Side-chain swaps in a minibinder against a bacterial HD/PDEase domain protein

A phenylalanine on one helix of the target, a bacterial HD/PDEase domain-containing protein, sits where two helices and a loop of a 65-residue minibinder come together. All structures and outcomes described here are computed predictions, and none has been tested in the lab.

The target sequence: MTKSLNIEFEKAVRLIADFFPVSDENTRKPVLFHDIRVGVYLYENNYSREIVLAGVLHDILEFSSAGEEMIREEFGDAVLNIVFACTKDDTIEDSEEKANDMSNRCVECGQDALIVKTADTLDSFKYYTATESKEQLENHCLRYAKAIMNYKPESFDDKIFDELKKWLQNINPEN

The starting binder: LSFDLGRPGESREAAAQRVFFEAFEYLEEGEVLAFVQEMAALPPFPKSAREVFDVFERVKRRSAQ

This is the structural model for those sequences.
């Protein structure tokens, strides 16, 4: 791991700390801590610079209209493209169609984007398991995990996909 | 340093996040990564502002040596 990645990681964390909302009693999952856990997971598993930084930043476009230009200027187009692929399309009303659209865009962007989306989904499984949020596990987590596994080409063979499959089987053993 | 770890009407999650933001004013370059790595090692999210503050204190204490 290079010194420059450590510096860029800290910049990305400071950036989301500036833009992400403060949690309150209506918050289902604190987005700041979620994105930090995703970024740290990817960092500690020795993923590339682009994957790690996109992991930290993957929700920033939901909370900042200036986020696109800031990512491009600070981190470059490769990081920005992954963050775009991992950002939901709110013009899509159907939840399953929305998850399928995101998974397809991640596959079109490449394995790196799908790795980030998979890490995001893994964190949701862990969080909702720890908070005993059965509805979120059975609906949100299952929906995204199934979409990822359905769209993933066999050539995308990173071990993170095996971890997602394990979580998917634990929640939906009929598969 | 002394942080306000709880306020009337503040949820556990809101207090943890507020203390996290307040800690950032006192973290120097090189301390942020250590801080967030230890934060991510807690159960899926911090249980309280106390846990966040304790991580902050450990990072600052380690850096002062």
């Amino acid at each position: 791991m290079t010194k420059s990645l450590n510096i860029e990681f800290e910049k990305a964390v400071r950036l989301i700390a500036d833009f992400f909302p403060v949690s309150d009693e209506n918050t289902r999952k604190p987005v700041l801590f979620h994105d930090i856990r995703v970024g740290v997971y990817l960092y500690e598993n020795n993923y590339s610079r682009e994957i790690v930084l996109a992991g930290v930043l993957h929700d920033i476009l939901e909370f900042s209209s200036a986020g696109e230009e800031m990512i491009r200027e600070e981190f470059g187009d490769a990081v920005l493209n992954i963050v775009f692929a991992c950002t939901k399309d709110d013009t899509i009303e159907d939840s399953e169609e929305k998850a399928n659209d995101m998974s397809n865009r991640c596959v079109e962007c490449g394995q790196d984007a799908l790795i980030v989306k998979t890490a995001d989904t893994l964190d949701s499984f862990k969080y909702y398991t720890a908070t005993e949020s059965k509805e979120q596990l059975e609906n949100h987590c299952l929906r995204y995990a199934k979409a990822i596994m359905n769209y993933k080409p066999e050539s995308f063979d990173d071990k993170i996909f095996d971890e997602l499959k394990k979580w998917l089987q634990n929640i939906n053993p009929e598969n | 340093l002394s942080f306000d770890l709880g306020r009337p009407g503040e949820s556990r999650e809101a207090a943890a996040q507020r203390v996290f933001f307040e800690a950032f004013e006192y973290l120097e370059e090189g301390e942020v990564l250590a801080f967030v790595q230890e934060m991510a090692a807690l159960p899926p999210f911090p249980k309280s502002a106390r846990e966040v503050f304790d991580v902050f204190e450990r990072v600052k204490r380690r850096s002062a040596q």

That phenylalanine is target F33, and the binder surrounds it with F20 from helix 1, M39 from helix 2 and P46 from the following loop. Each variant is made from the best design so far, called the parent, and compared with it.

F45R replaces a phenylalanine in the loop after helix 2 that rests against target Y127. Predicted affinity is much higher, and this variant becomes the parent. The arginine only grazes target Y127 and T131, but binder P44 now meets target R37 and binder P46 meets target Y127. The gain may come from the loop settling differently.

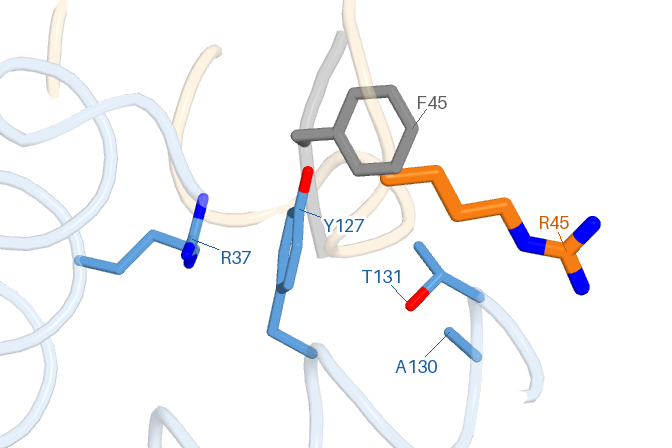
F45R, with the old side chain in gray, the new one in orange, and target R37, Y127, A130 and T131 in blue. In every panel, a dashed line is a polar contact in that particular model; the text follows the consensus of the predictions, so the two can differ.

In helix 2, V32Y enlarges a valine that lies against target E10. The variant scores far below the parent. Although the tyrosine hydrogen-bonds to target R14, the backbone of binder G30 loses its bond to target E10. The ring probably needs more room than this close approach allows.

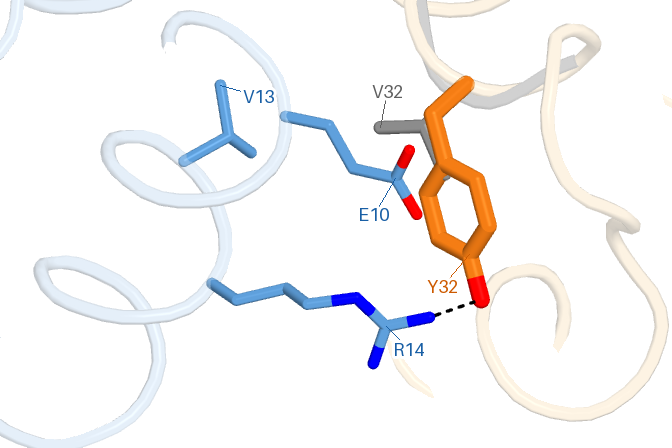
V32Y beside target E10, V13 and R14.

Q17H alters a helix 1 glutamine that hydrogen-bonds to target P21 and S23 and touches V22 and L32. The swap is predicted to be neutral and is not kept. Histidine bonds to the backbone of target A17 and contacts target F20, V22 and L32, apparently trading one polar anchor for another.

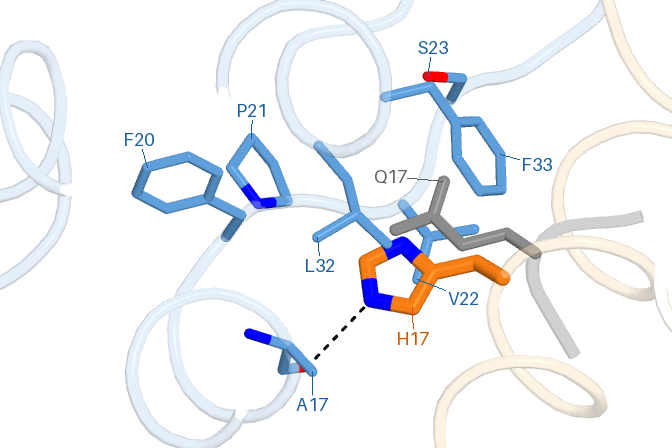
Q17H with target A17, L32, F33 and the loop from F20 to S23.

E28Q removes a charge from the loop between the helices, where the glutamate just brushes target E10. The variant scores about level with the parent, which stays. The glutamine finds no lasting partner, suggesting that this position contributes little.

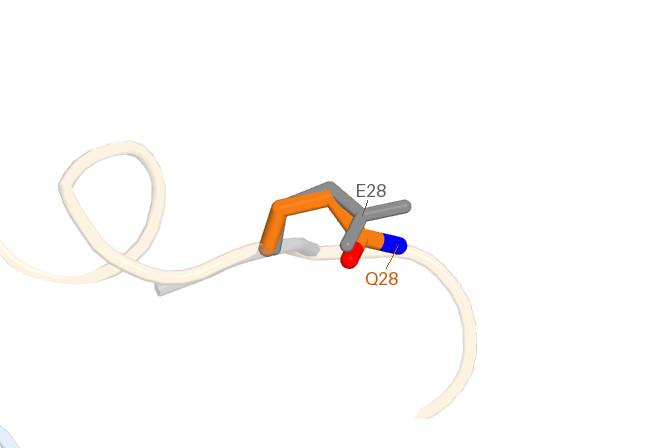
E28Q, with no target residue near enough to draw.

L33V shortens a helix 2 leucine lying on target N6 and F9, while R45K replaces the arginine near target Y127 and T131. Together they lower predicted affinity. Valine keeps the leucine's partners and adds target Y43, and lysine stays peripheral. Binder K47 ends up near target R37, a possible repulsion, but neither swap can be singled out.

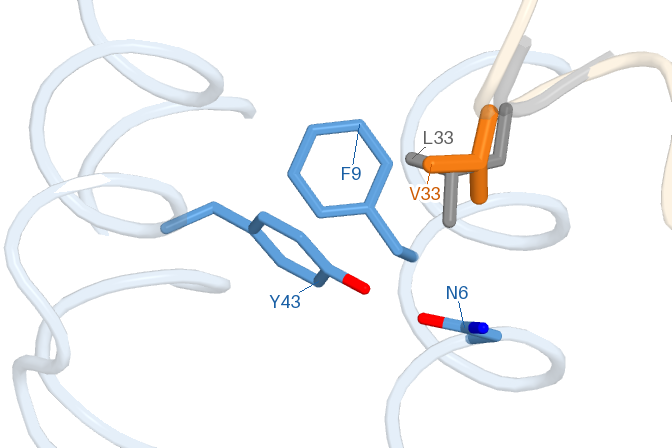
L33V against target N6, F9 and Y43.

L33Y puts a ring in place of the same leucine, paired with E29L at a loop glutamate that skims target I7 and E10. The pair is computed to be strongly unfavorable. No reliable bound arrangement emerges, so crowding by the tyrosine is only a guess.

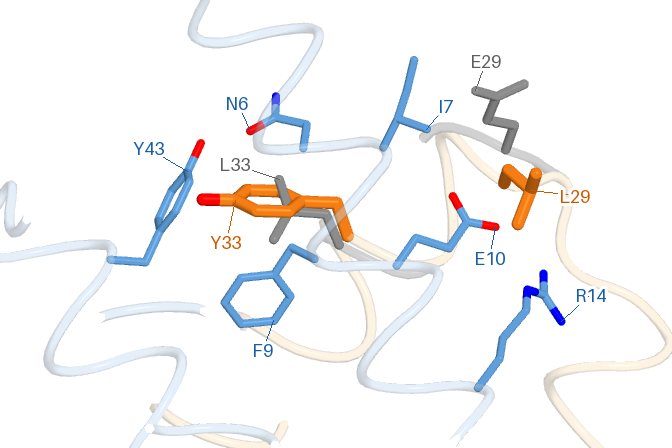
L33Y and E29L laid onto the parent's pose, near target N6, I7, F9, E10 and Y43.

S11N changes a serine just ahead of helix 1 that lightly touches target S23, D24 and E25. Predicted affinity is essentially unchanged, and the parent stands. Asparagine is similarly loose beside target D24 and E25, as might be expected at the rim of an interface.

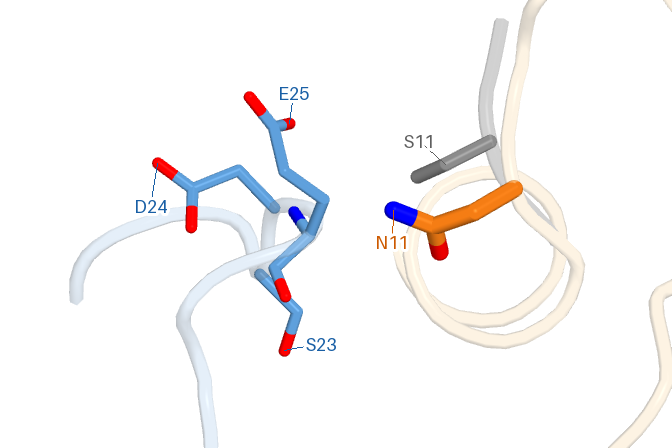
S11N next to target S23, D24 and E25.

Q17F replaces the glutamine bonded to target P21 and S23, and G30N replaces the loop glycine whose backbone bonds to target E10. This variant is predicted to bind far more weakly, and its placement on the target is uncertain. Phenylalanine cannot make the glutamine's hydrogen bonds, and the turn may need glycine's flexibility, so either swap could be responsible.

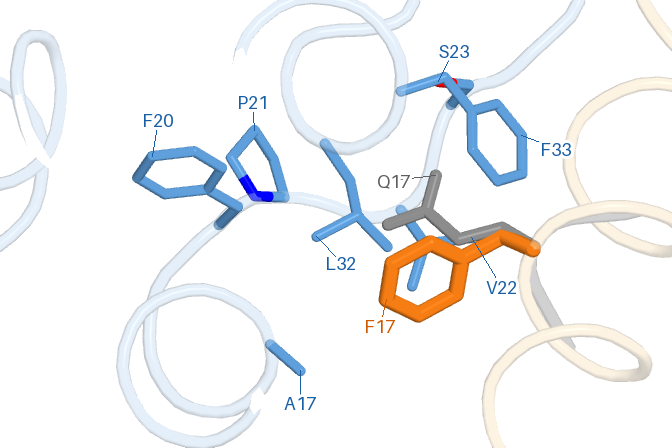
Q17F among target A17, F20, P21, V22, S23, L32 and F33.

F21Y adds a hydroxyl to a helix 1 ring touching target A17 and L32, while A40Q lengthens a helix 2 alanine facing target R37 and V40. The result scores far below the parent. Both keep their partners, and tyrosine bonds to the backbone of target F20. However, binder M39 leaves target F33, and binder P44 leaves target R37 and Y127. The added bulk plausibly pries that end of the binder away.

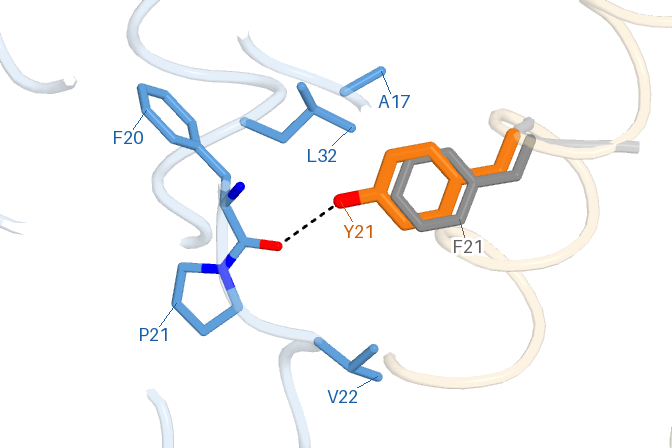
F21Y with target A17, F20, P21, V22 and L32.

E29L returns at the glutamate skimming target I7 and E10, now with L33M at the leucine on target N6 and F9. Predicted affinity is lower. The new leucine settles on target I7 and the methionine adds target Y43, but binder G30 loses its bond to target E10. That loss may outweigh the extra hydrophobic contact.

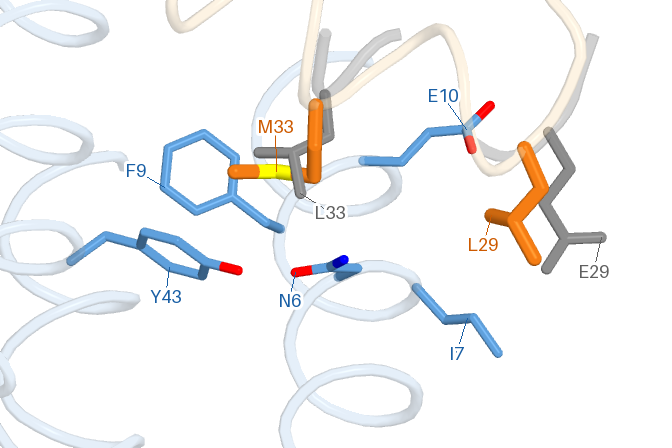
L33M and E29L beside target N6, I7, F9, E10 and Y43.

P44V replaces a loop proline nestled among target R37, K126, Y127 and A130. The swap is computed to be neutral and is left behind. Valine retains all those partners except A130, so proline's rigid ring seems dispensable.

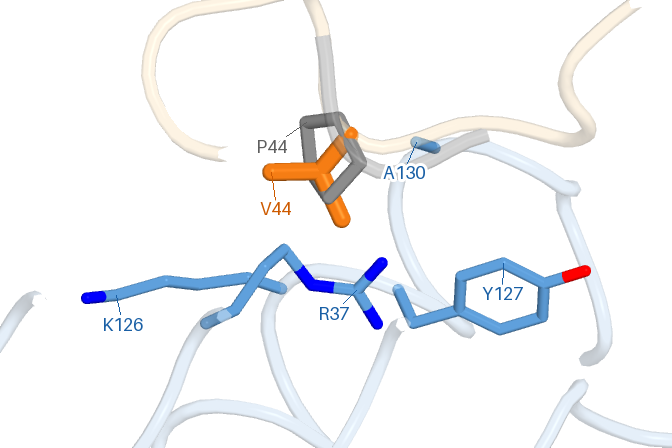
P44V among target R37, K126, Y127 and A130.

F24W enlarges a helix 1 ring lying across target V13, R14 and A17, and E29R reverses the charge near target I7 and E10. The combination is predicted to be deleterious. Tryptophan exchanges target A17 for E10, which the arginine hardly reaches. Binder E25 gains a salt bridge to target R14, but binder Q17 loses its bond to target P21 and binder F20 leaves target L32, hinting that helix 1 is displaced.

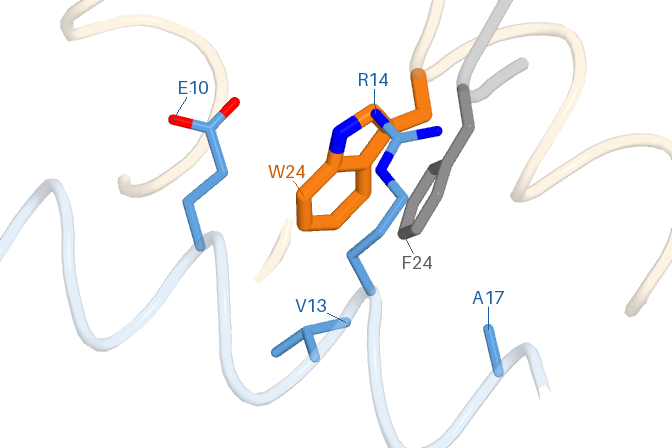
F24W against target E10, V13, R14 and A17.

S11A and E29N alter two loop residues in glancing contact with the target, the serine at S23 through E25 and the glutamate at I7 and E10. Predicted affinity holds about steady, and neither swap is carried forward. Alanine rests on target D24 and E25, while asparagine brushes target E10 and R14. Both positions appear to tolerate modest changes.

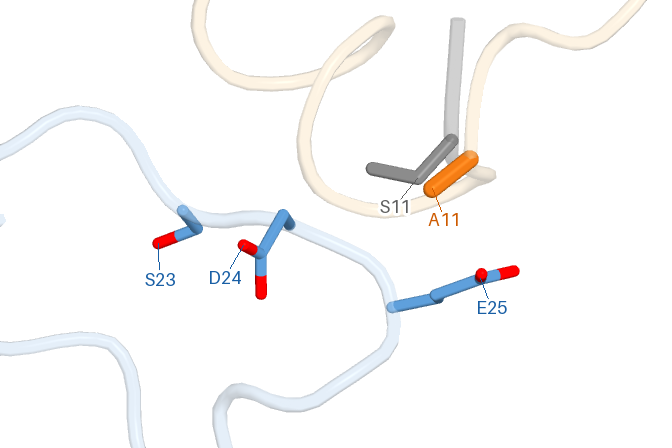
S11A beside target S23, D24 and E25.

A40Y replaces the alanine facing target R37 and V40, and P44Q replaces the proline among target R37, K126, Y127 and A130. The variant scores far below the parent and yields no dependable model of the complex. A tyrosine may not fit where alanine already touches the target, though the glutamine could also contribute.

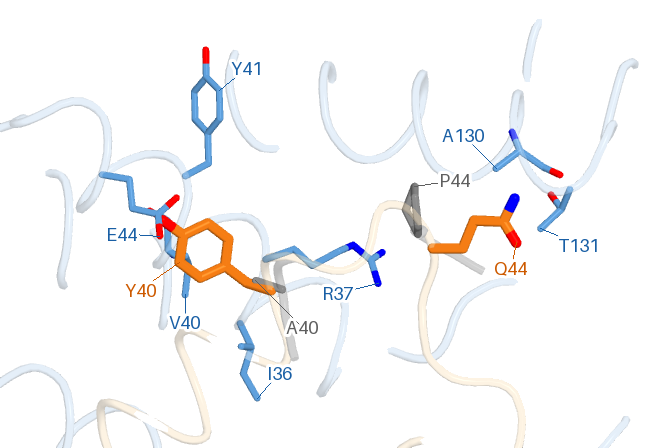
P44Q and A40Y laid onto the parent's pose, near target I36, R37, V40, Y41, E44, A130 and T131.

F21N removes the ring on target A17 and L32, while P44Y introduces an aromatic ring at that same proline. The pair is predicted to be beneficial and gives the new parent. Asparagine only grazes the old partners. The tyrosine lies on target Y127 and A130, its backbone bonds to target R37, and binder R45 bonds to the backbone of target D24. Better anchoring of the loop is a plausible cause, but neither swap is tested alone.

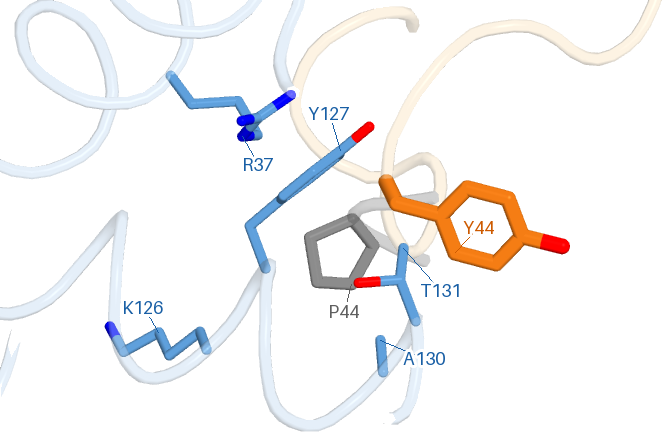
P44Y with target R37, K126, Y127, A130 and T131.

N21H changes that loosely held asparagine, and F24L trims the ring across target V13, R14 and A17. This variant is predicted to bind more tightly, so both swaps are kept. Histidine touches target A17 and bonds to its backbone, while leucine retains a backbone bond to target R14. Binder V32 gains contact with target V13 and a backbone bond to target E10, although the two bonds just gained by the loop disappear. A smaller residue at 24 may let helix 2 draw closer while histidine secures helix 1.

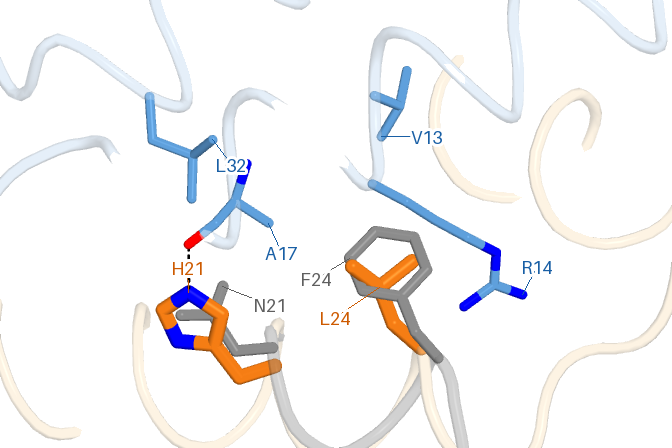
F24L and N21H beside target V13, R14, A17 and L32.

V32Y replaces the valine now seated on target E10 and V13, and Y44D replaces a tyrosine that touches target R37, K126 and Y127 and bonds to D123. Predicted affinity is much lower. Aspartate forms a salt bridge with target R37 but sits near the like charge of target D123. The new tyrosine bonds to target R14, which loses its bond to the backbone of binder L27. Since V32Y was strongly unfavorable alone, it could explain much of this drop.

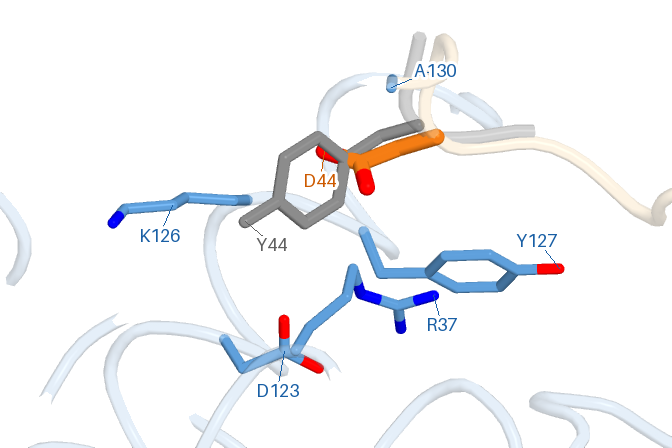
Y44D among target R37, D123, K126, Y127 and A130.

The best design overall carries F21H, F24L, P44Y and F45R, and its predicted affinity is far higher than that of the starting binder.

Its sequence: LSFDLGRPGESREAAAQRVFHEALEYLEEGEVLAFVQEMAALPYRPKSAREVFDVFERVKRRSAQ

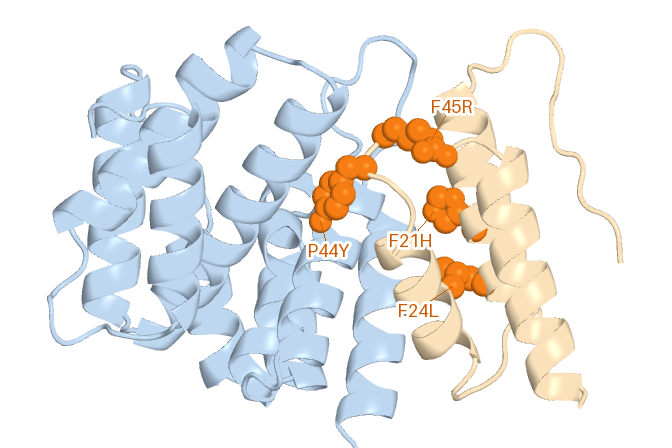
The final complex, with the target in pale blue, the binder in pale orange and the side chains that differ from the start as orange spheres.

The predictions favor a hydrophobic center, with binder F20, V36 and M39 covering the patch formed by target F9, V13, L32, F33 and I36. Beside it, they favor side chains at binder positions 17 and 21 that can hydrogen-bond to the target's backbone, with glutamine or histidine at 17 and histidine at 21, the latter accompanied by leucine at 24. In the loop after helix 2, arginine in place of phenylalanine at 45 is the clearest single gain, and position 44 accommodates proline, valine or tyrosine against target R37 and Y127.

Near target E10, the models prefer to preserve the binder's backbone hydrogen bonds, with glycine at 30, valine at 32 and leucine at 33. They argue against tyrosine at 32 and, on the less direct evidence of paired swaps, against extra bulk at 24 or 40 and phenylalanine at 17. Against this target, a new side-chain contact often fails to raise predicted affinity when it comes at the expense of an existing backbone bond.